The target is the divalent-cation tolerance protein CutA from Bdelloidea: MSNNISSEYSACITTVSTDEIARKLARSLVESHLAACVNIIPNVQSIYEWKSKIHEDNEIILMIKTRHEYVPQLIEFVKKNHPYEIPELIELPIKNGNLDYLKWIDEIVKQKSST

The starting binder is a nanobody, numbered sequentially along its chain: DVQLVESGGGLVQAGGSLRVSCAASGRTSDLGSMGWFRQAPGKEREFVAAISLDRGKTYYADSVKGRFTISRDSAKNTVYLQMNSLKPEDTAVYYCAAGDSSRPSLVVYEADVDYWGQGTQVTVSS

Modelled complex:
Amino acid sequence: MSNNISSEYSACITTVSTDEIARKLARSLVESHLAACVNIIPNVQSIYEWKSKIHEDNEIILMIKTRHEYVPQLIEFVKKNHPYEIPELIELPIKNGNLDYLKWIDEIVKQKSST
Amino acid sequence: DVQLVESGGGLVQAGGSLRVSCAASGRTSDLGSMGWFRQAPGKEREFVAAISLDRGKTYYADSVKGRFTISRDSAKNTVYLQMNSLKPEDTAVYYCAAGDSSRPSLVVYEADVDYWGQGTQVTVSS
């Protein structure tokens, strides 16, 4: 049983097919302050079923660090800016972490509240 | 087999509007998305816009966001590109593109395109 500080932060996962899309989406998320950091993890092999066919593709994972409260907006943003018919976006709650890093996430994404 | 026929191209003054359309015929029940690419003289063909035929999701190139709108008429298997606030840089041959429903991505890259139209010329004069 740990404290609840980790429930305020999340690492979200989405997957794209090209470096161009990955960099564009990652940059847009950070510039809009929906995320404090986006890691771009290339060379991911994905095996999945789509429309009754098994696909094997090379993909790129974006790991998106932000506050839990911004995840609904993050989901909407990714859905509108992702070329896949049904883009992956899942939230992984951050259970624990370096408090200084987590507070840094706060400092970055608080700028989302308006300009 | 699927055939794509574009129409509605022409000459228009800068700042004006134009609507192009693409009618799909043949085995259209297997299509998942349709869209538009364009090619200006001396340049590579580039993505413009795409729409899912099933769910209606749209995706646009940055250069046309806010000015162009893609839509479809599901009863006729036709997609439209409404082009507003046209600039001379929009001058190109506009190609209709379609992709099979088995593809998870909309027709955003040429590798995602299974069928091409013959193109329609759009010319924007200053």
């Amino acid at each position: 049983m740990s404290n609840n500080i980790s429930s305020e932060y999340s690492a979200c996962i989405t997957t794209v097919s090209t470096d161009e899309i990955a960099r564009k989406l990652a940059r847009s998320l950070v510039e809009s302050h929906l995320a404090a950091c986006v890691n771009i993890i290339p060379n991911v092999q994905s095996i999945y079923e789509w429309k009754s066919k098994i696909h094997e593709d090379n993909e790129i994972i974006l790991m998106i660090k932000t506050r839990h409260e911004y995840v609904p907006q993050l989901i909407e943003f990714v859905k509108k800016n992702h070329p896949y018919e049904i883009p992956e976006l899942i939230e992984l709650p951050i259970k624990n972490g370096n408090l200084d890093y987590l507070k840094w996430i706060d400092e970055i994404v608080k700028q989302k509240s308006s300009t | 087999d699927v055939q794509l026929v574009e129409s509605g191209g022409g000459l228009v003054q800068a700042g004006g509007s134009l609507r192009v359309s693409c009618a799909a015929s043949g085995r259209t029940s297997d299509l998942g998305s349709m869209g538009w690419f364009r090619q200006a003289p001396g340049k590579e063909r580039e993505f413009v816009a795409a729409i899912s035929l099933d769910r209606g999701k749209t995706y646009y190139a940055d250069s046309v966001k806010g000015r162009f709108t893609i839509s479809r008429d599901s009863a006729k298997n036709t997609v439209y590109l409404q082009m507003n606030s046209l600039k001379p840089e929009d001058t190109a041959v506009y190609y209709c593109a379609a992709g099979d429903s088995s593809r998870p991505s909309l027709v955003v890259y040429e590798a995602d395109v299974d069928y091409w139209g013959q193109g329609t010329q759009v010319t924007v004069s200053s």

All structures and outcomes here are computed predictions, and none has been tested by experiment.

Trial 1. In the binder's CDR3, S101 makes a backbone hydrogen bond with target W50, while P104 rests against target Y48 and W50 and bonds backbone to backbone with target E85. What do S101V and P104I do to the starting design, the initial reference?

Prediction: Computed binding goes down. The variant cannot be placed reliably on the target, so its contacts are unknown. Two β-branched side chains may distort the loop.

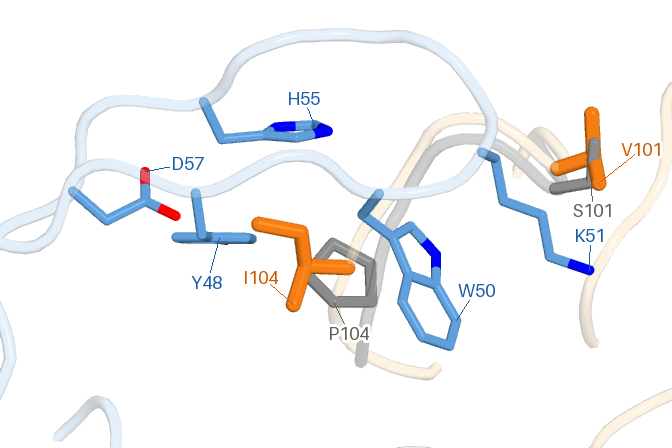
S101V and P104I overlaid on the reference pose near target Y48 and W50, with old side chains gray, new ones orange and target residues blue. Only one of the repeated predictions is pictured each time, with dashes for its possible hydrogen bonds; the text goes by what most predictions agree on, which may be fewer bonds.

Trial 2. Further along CDR3, S105 lies against target Y84 and V108 against target P83. How do S105T and V108F fare?

Prediction: The pair is computed to be unfavorable, and its binding position is uncertain. Both edits add bulk, possibly more than this target loop accommodates.

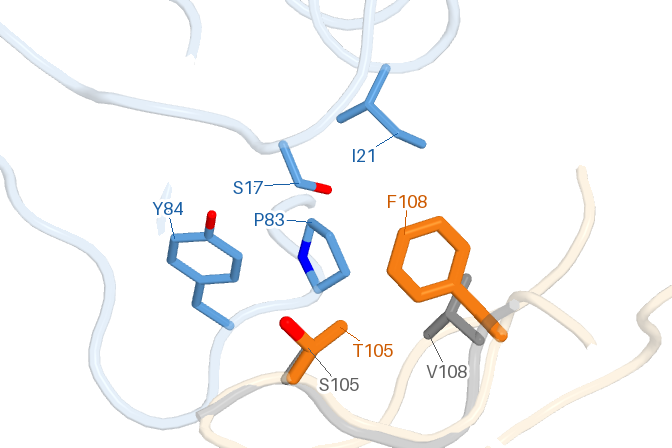
S105T and V108F beside target P83 and Y84.

Trial 3. In CDR2, D54 grazes target K51 and T58 grazes target K80, while CDR3's V108 contacts target P83. What follows from D54F, T58V and V108T?

Prediction: Computed binding drops, with no dependable pose. Removing an acid near a lysine and putting a hydroxyl against a proline are both plausible costs.

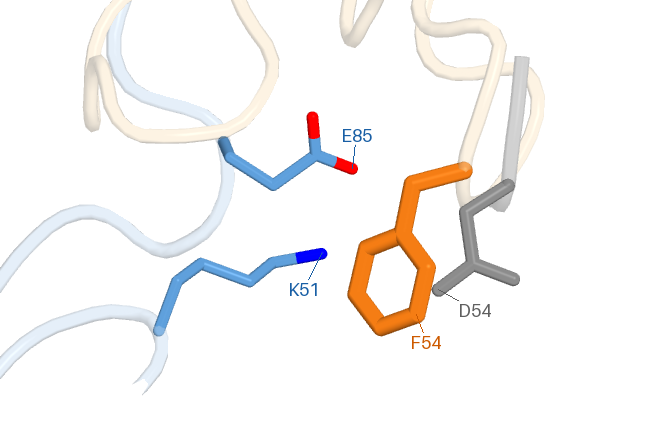
D54F near target K51 and E85.

Trial 4. CDR2's R55 leans on target E85 and I86 and forms a salt bridge with E85. CDR3's L106 shares a backbone hydrogen bond with target P83. What happens with R55F and L106F?

Prediction: These edits are computed to be unfavorable. The model settles on no clear arrangement, perhaps because two rigid rings fit poorly around the charged target E85.

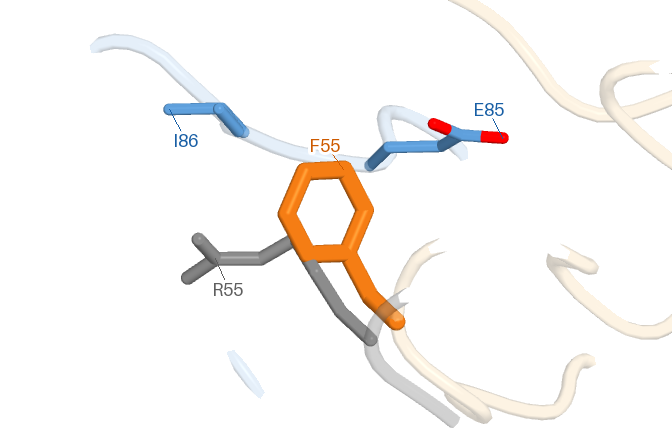
R55F beside target E85 and I86.

Trial 5. CDR2's K57 hydrogen-bonds to the backbone of target K79, H82 and Y84 and touches Y84 and E85. Binder P104 sits against target Y48 and W50. What is the effect of K57Y with P104V?

Prediction: Computed binding goes down, and the pose is unresolved. Tyrosine probably cannot replace an ammonium group that serves several backbone carbonyls at once, though P104V may also contribute.

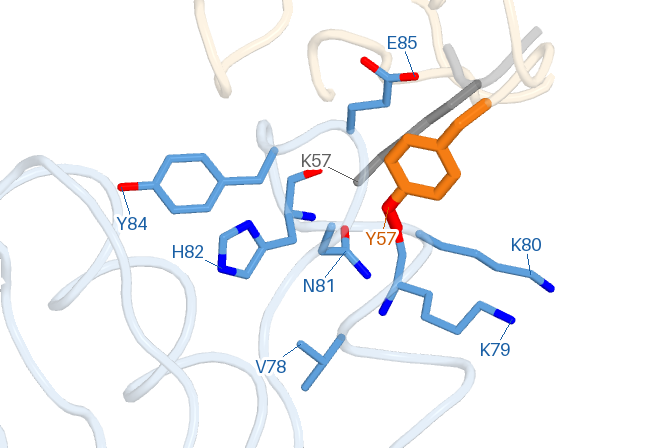
K57Y near target K79, H82, Y84 and E85.

Trial 6. The CDR3 serines S101 and S102 make backbone hydrogen bonds with target W50 and H55, respectively. How does the design respond to S101E and S102Q?

Prediction: Computed binding goes up, and this variant becomes the reference. E101 keeps the bond to target W50. Q102 lies along target K53 and hydrogen-bonds to target H55 and the backbone of target K51. Glutamine's reach likely helps, outweighing a lost bond between binder K65 and target N81, but neither edit is tested alone.

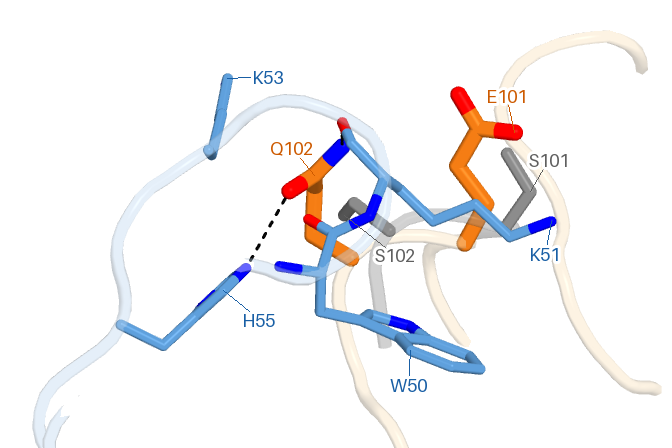
S101E and S102Q among target W50, K51, K53 and H55.

Trial 7. Binder S105 touches target Y84, while L106's backbone and V108 meet target P83. What comes of S105Y, L106N and V108T?

Prediction: The combination is computed to be strongly unfavorable, leaving no trustworthy pose. Making positions 106 and 108 polar may weaken the nonpolar support for this part of CDR3.

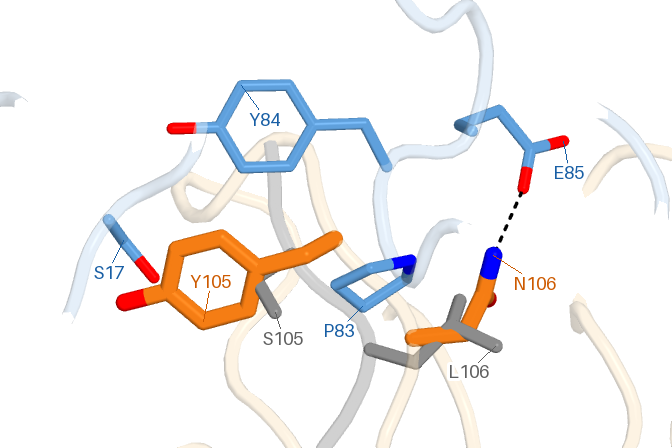
S105Y and L106N near target P83, Y84 and E85.

Trial 8. CDR2's Y59 covers target N81, H82 and P83. CDR3's P104 contacts target Y48 and W50 and the backbone of target E85. Where do Y59L and P104R lead?

Prediction: Computed binding goes up sharply, and both edits enter the reference. R104 keeps proline's contacts, hydrogen-bonds to target Y48, reaches target Y84 and forms salt bridges with target D57 and E59. L59 retains only target P83. Arginine is the likelier source of the gain, since its long chain can lie among aromatic rings while its charged tip meets the acids.

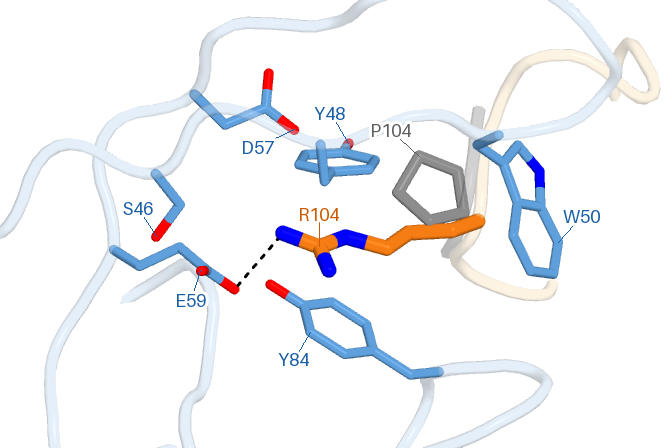
P104R among target Y48, W50, D57, E59 and Y84.

Trial 9. Binder R55 now rests on target E85 and I86, close to the like-charged target K51. Binder L106 touches E85 and bonds to the backbone of target P83. What do R55S and L106P bring?

Prediction: Computed binding falls steeply. S55 hydrogen-bonds to target E85 but leaves I86, and P106 only skims P83 and E85. Proline has no backbone NH to donate, which probably explains the missing bond to P83. Binder V108 also loses its contact with that residue.

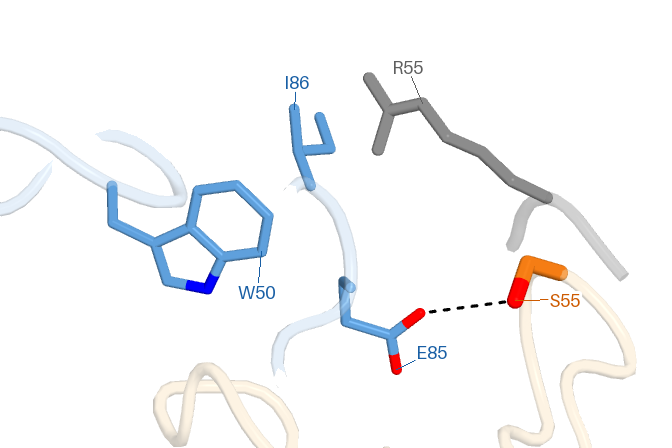
R55S near target W50, E85 and I86.

Trial 10. CDR2's S52 hydrogen-bonds to target E85. In CDR3, L106 meets target P83 and E85, and Y109 lies against target I21 and P83. How do S52P, L106T and Y109F perform?

Prediction: They are computed to be highly unfavorable, and the binder's placement is unclear. S52P removes the hydroxyl available to target E85 and may bend CDR2, though any of the three could be responsible.

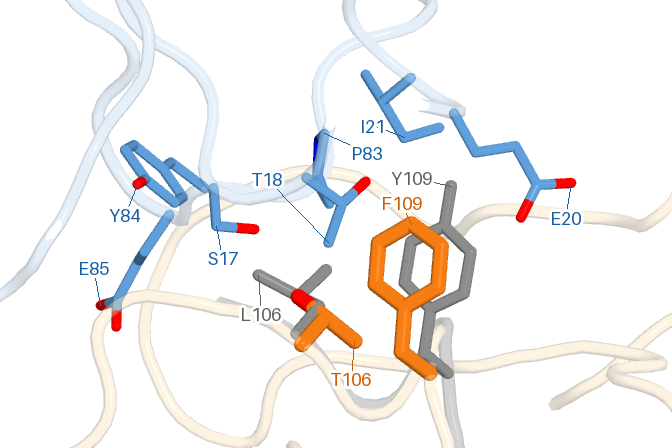
L106T and Y109F near target I21, P83 and E85.

Trial 11. Binder D54 now forms a salt bridge with target K51, L59 touches target P83, and Y109 touches target I21 and P83. What results from D54E, L59Y and Y109D?

Prediction: The set is computed to be favorable and is carried forward as the reference. E54 keeps the salt bridge, Y59 again spans target N81, H82 and P83, and D109 has no lasting contact. Binder K57 and S105 regain contact with target Y84. The restored ring probably helps by covering more of the loop, and Y109's contacts appear dispensable.

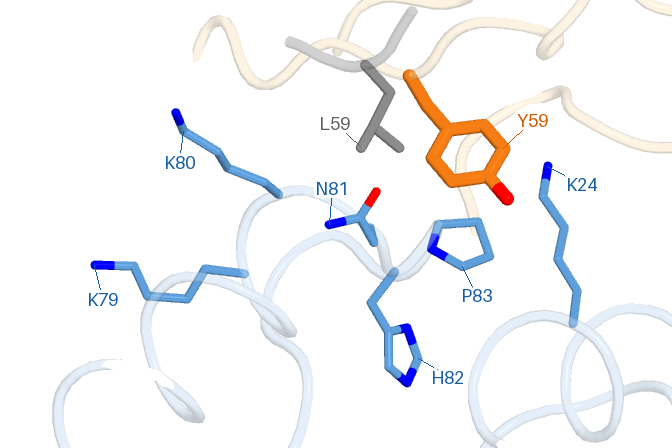
L59Y beside target N81, H82 and P83.

Trial 12. Binder E101 has a backbone bond with target W50, and Q102 engages target K51, K53 and H55. What happens on introducing E101D and Q102S?

Prediction: Computed binding goes down substantially. D101 bonds to target W50 and gains a salt bridge with target K51, but S102 loses glutamine's contacts and merely brushes target Y48, W50 and E85. Binder R103 takes R104's place against target Y48 and W50, suggesting that the shorter side chains let CDR3 shift.

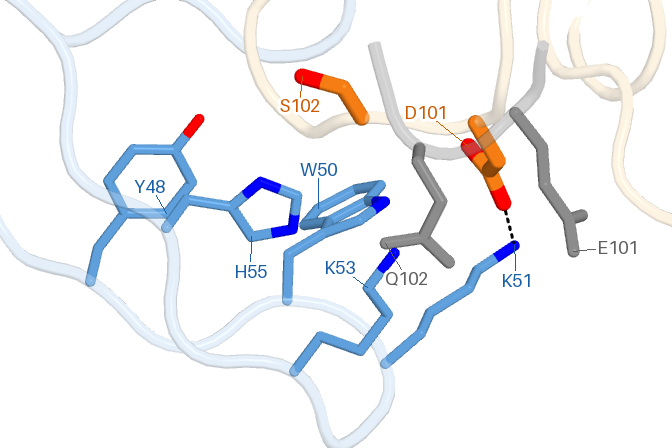
E101D and Q102S near target W50, K51, K53 and H55.

Trial 13. Binder R104 lies among target Y48, W50 and Y84 and pairs with target D57 and E59, while V108 touches target P83. What is the effect of R104S and V108Y?

Prediction: This pair is computed to be very unfavorable, and no reliable complex emerges. Serine lacks the length and charge for those salt bridges, and tyrosine may crowd target P83.

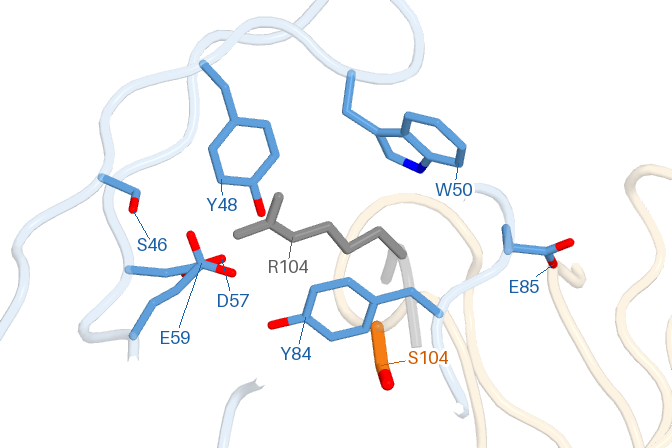
R104S overlaid on the reference pose, with target Y48, W50, D57, E59 and Y84.

Trial 14. Binder E54 pairs with target K51, K57 bonds to the backbone of target K79, H82 and Y84, and Q102 engages target K51, K53 and H55. How do E54Y, K57R and Q102D fare?

Prediction: Computed binding drops markedly. Y54 trades its salt bridge for contact with target E85. R57 keeps the backbone bonds, and D102 forms a salt bridge with target K53 but gives up glutamine's hydrogen bonds. Binder E101 also loses its bond to target W50. The loosened hold around target K51 is the likely cost.

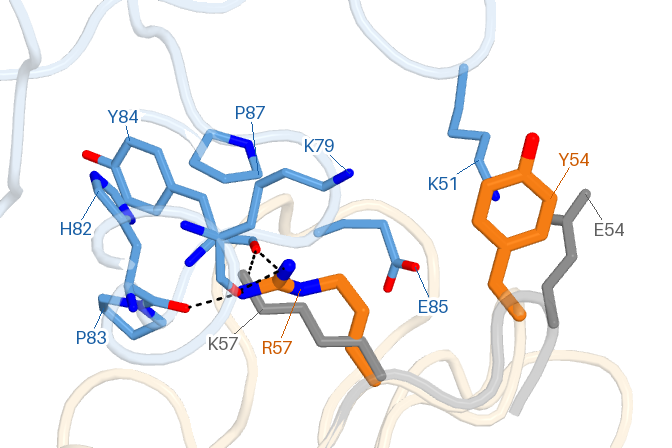
E54Y and K57R near target K51, K79, H82, Y84 and E85.

Trial 15. CDR1's G32 has only a glancing contact with target E85, as does CDR3's R103 with target W50. What do G32D and R103S do?

Prediction: Computed binding goes down by a wide margin, with the pose left in doubt. Such faint contacts do not explain the loss. Charge repulsion between D32 and target E85 or altered loop shapes are possibilities.

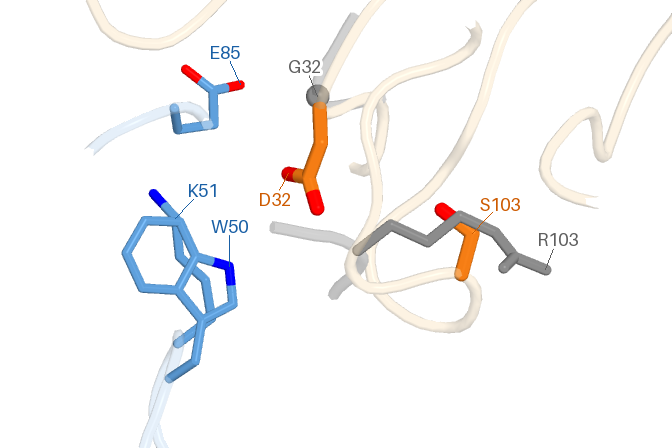
G32D and R103S overlaid on the reference pose near target W50, K51 and E85.

Trial 16. Binder S52 bonds to target E85, Y59 covers target N81 through P83, and R104 joins the target's aromatic and acidic cluster. What follows from S52A, Y59N and R104G?

Prediction: The trio is computed to be strongly unfavorable and yields no credible pose. Losing a hydroxyl, a ring and the whole arginine side chain probably weakens several anchors together.

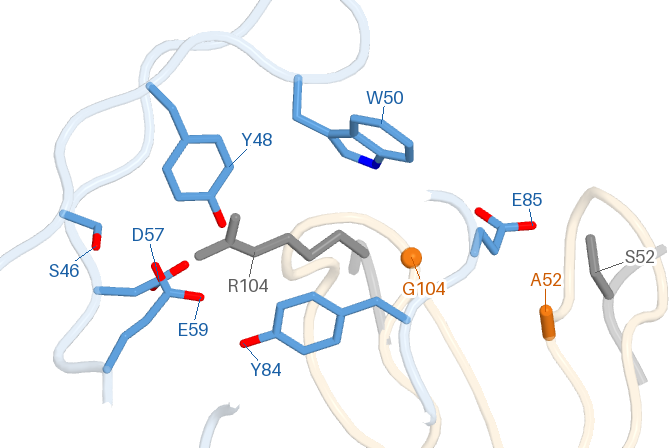
S52A and R104G near target Y48, W50, D57, E59 and E85.

Trial 17. Binder R104 contacts target Y48, W50 and Y84 and forms salt bridges with target D57 and E59. Its neighbor S105 touches target Y84. How do R104H and S105Y compare with the reference?

Prediction: Computed binding goes down. H104 keeps the aromatic contacts and the backbone bond to target E85, hydrogen-bonds to target Y48, and makes neither salt bridge. Y105 still touches target Y84, although binder K57 loses its bond to that residue's backbone. Shorter and mostly neutral, histidine likely does only part of arginine's job.

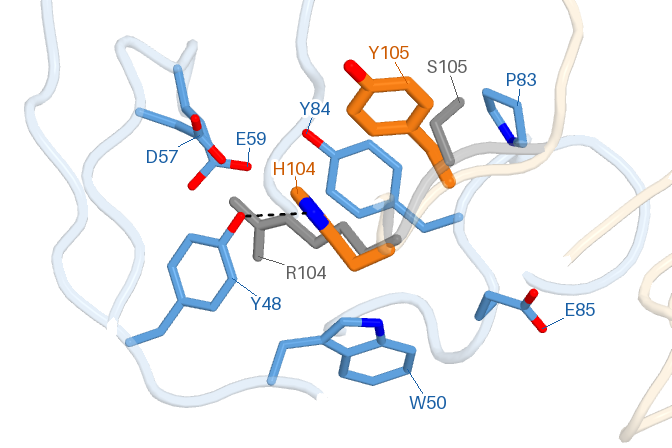
R104H and S105Y near target Y48, W50, D57, E59 and Y84.

The best design overall comes from trial 11. It carries D54E, S101E, S102Q, P104R and Y109D, and its computed binding is far above that of the start: DVQLVESGGGLVQAGGSLRVSCAASGRTSDLGSMGWFRQAPGKEREFVAAISLERGKTYYADSVKGRFTISRDSAKNTVYLQMNSLKPEDTAVYYCAAGDEQRRSLVVDEADVDYWGQGTQVTVSS

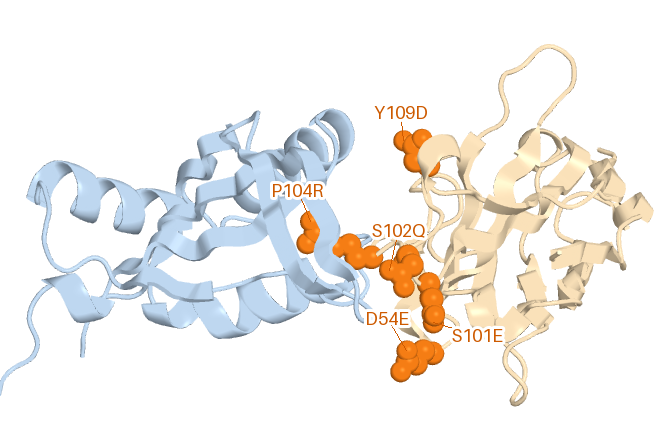
The whole final complex, with the target pale blue, the binder pale orange and side chains that differ from the start as orange spheres.

On the target's strands, the predictions favor a long, positive side chain at binder position 104, where arginine lies among target Y48, W50 and Y84 and reaches target D57 and E59. They also favor glutamine at 102 for hydrogen bonds with target K51 and H55, accompanied by glutamate at 101, and an acid at 54 facing target K51.

Around target K79 through I86, the favored binder has serine at 52 for target E85, arginine at 55 against I86, lysine at 57 for the backbone carbonyls and tyrosine at 59 over N81 through P83. It keeps serine at 105, leucine with its free backbone NH at 106, and valine at 108.

The predictions argue against shortening 101 and 102, giving up arginine at 104, placing proline at 52 or 106, adding bulk or polarity at 108, and putting an acid at 32 near target E85. Every trial combines edits, so these preferences for individual positions remain inferences.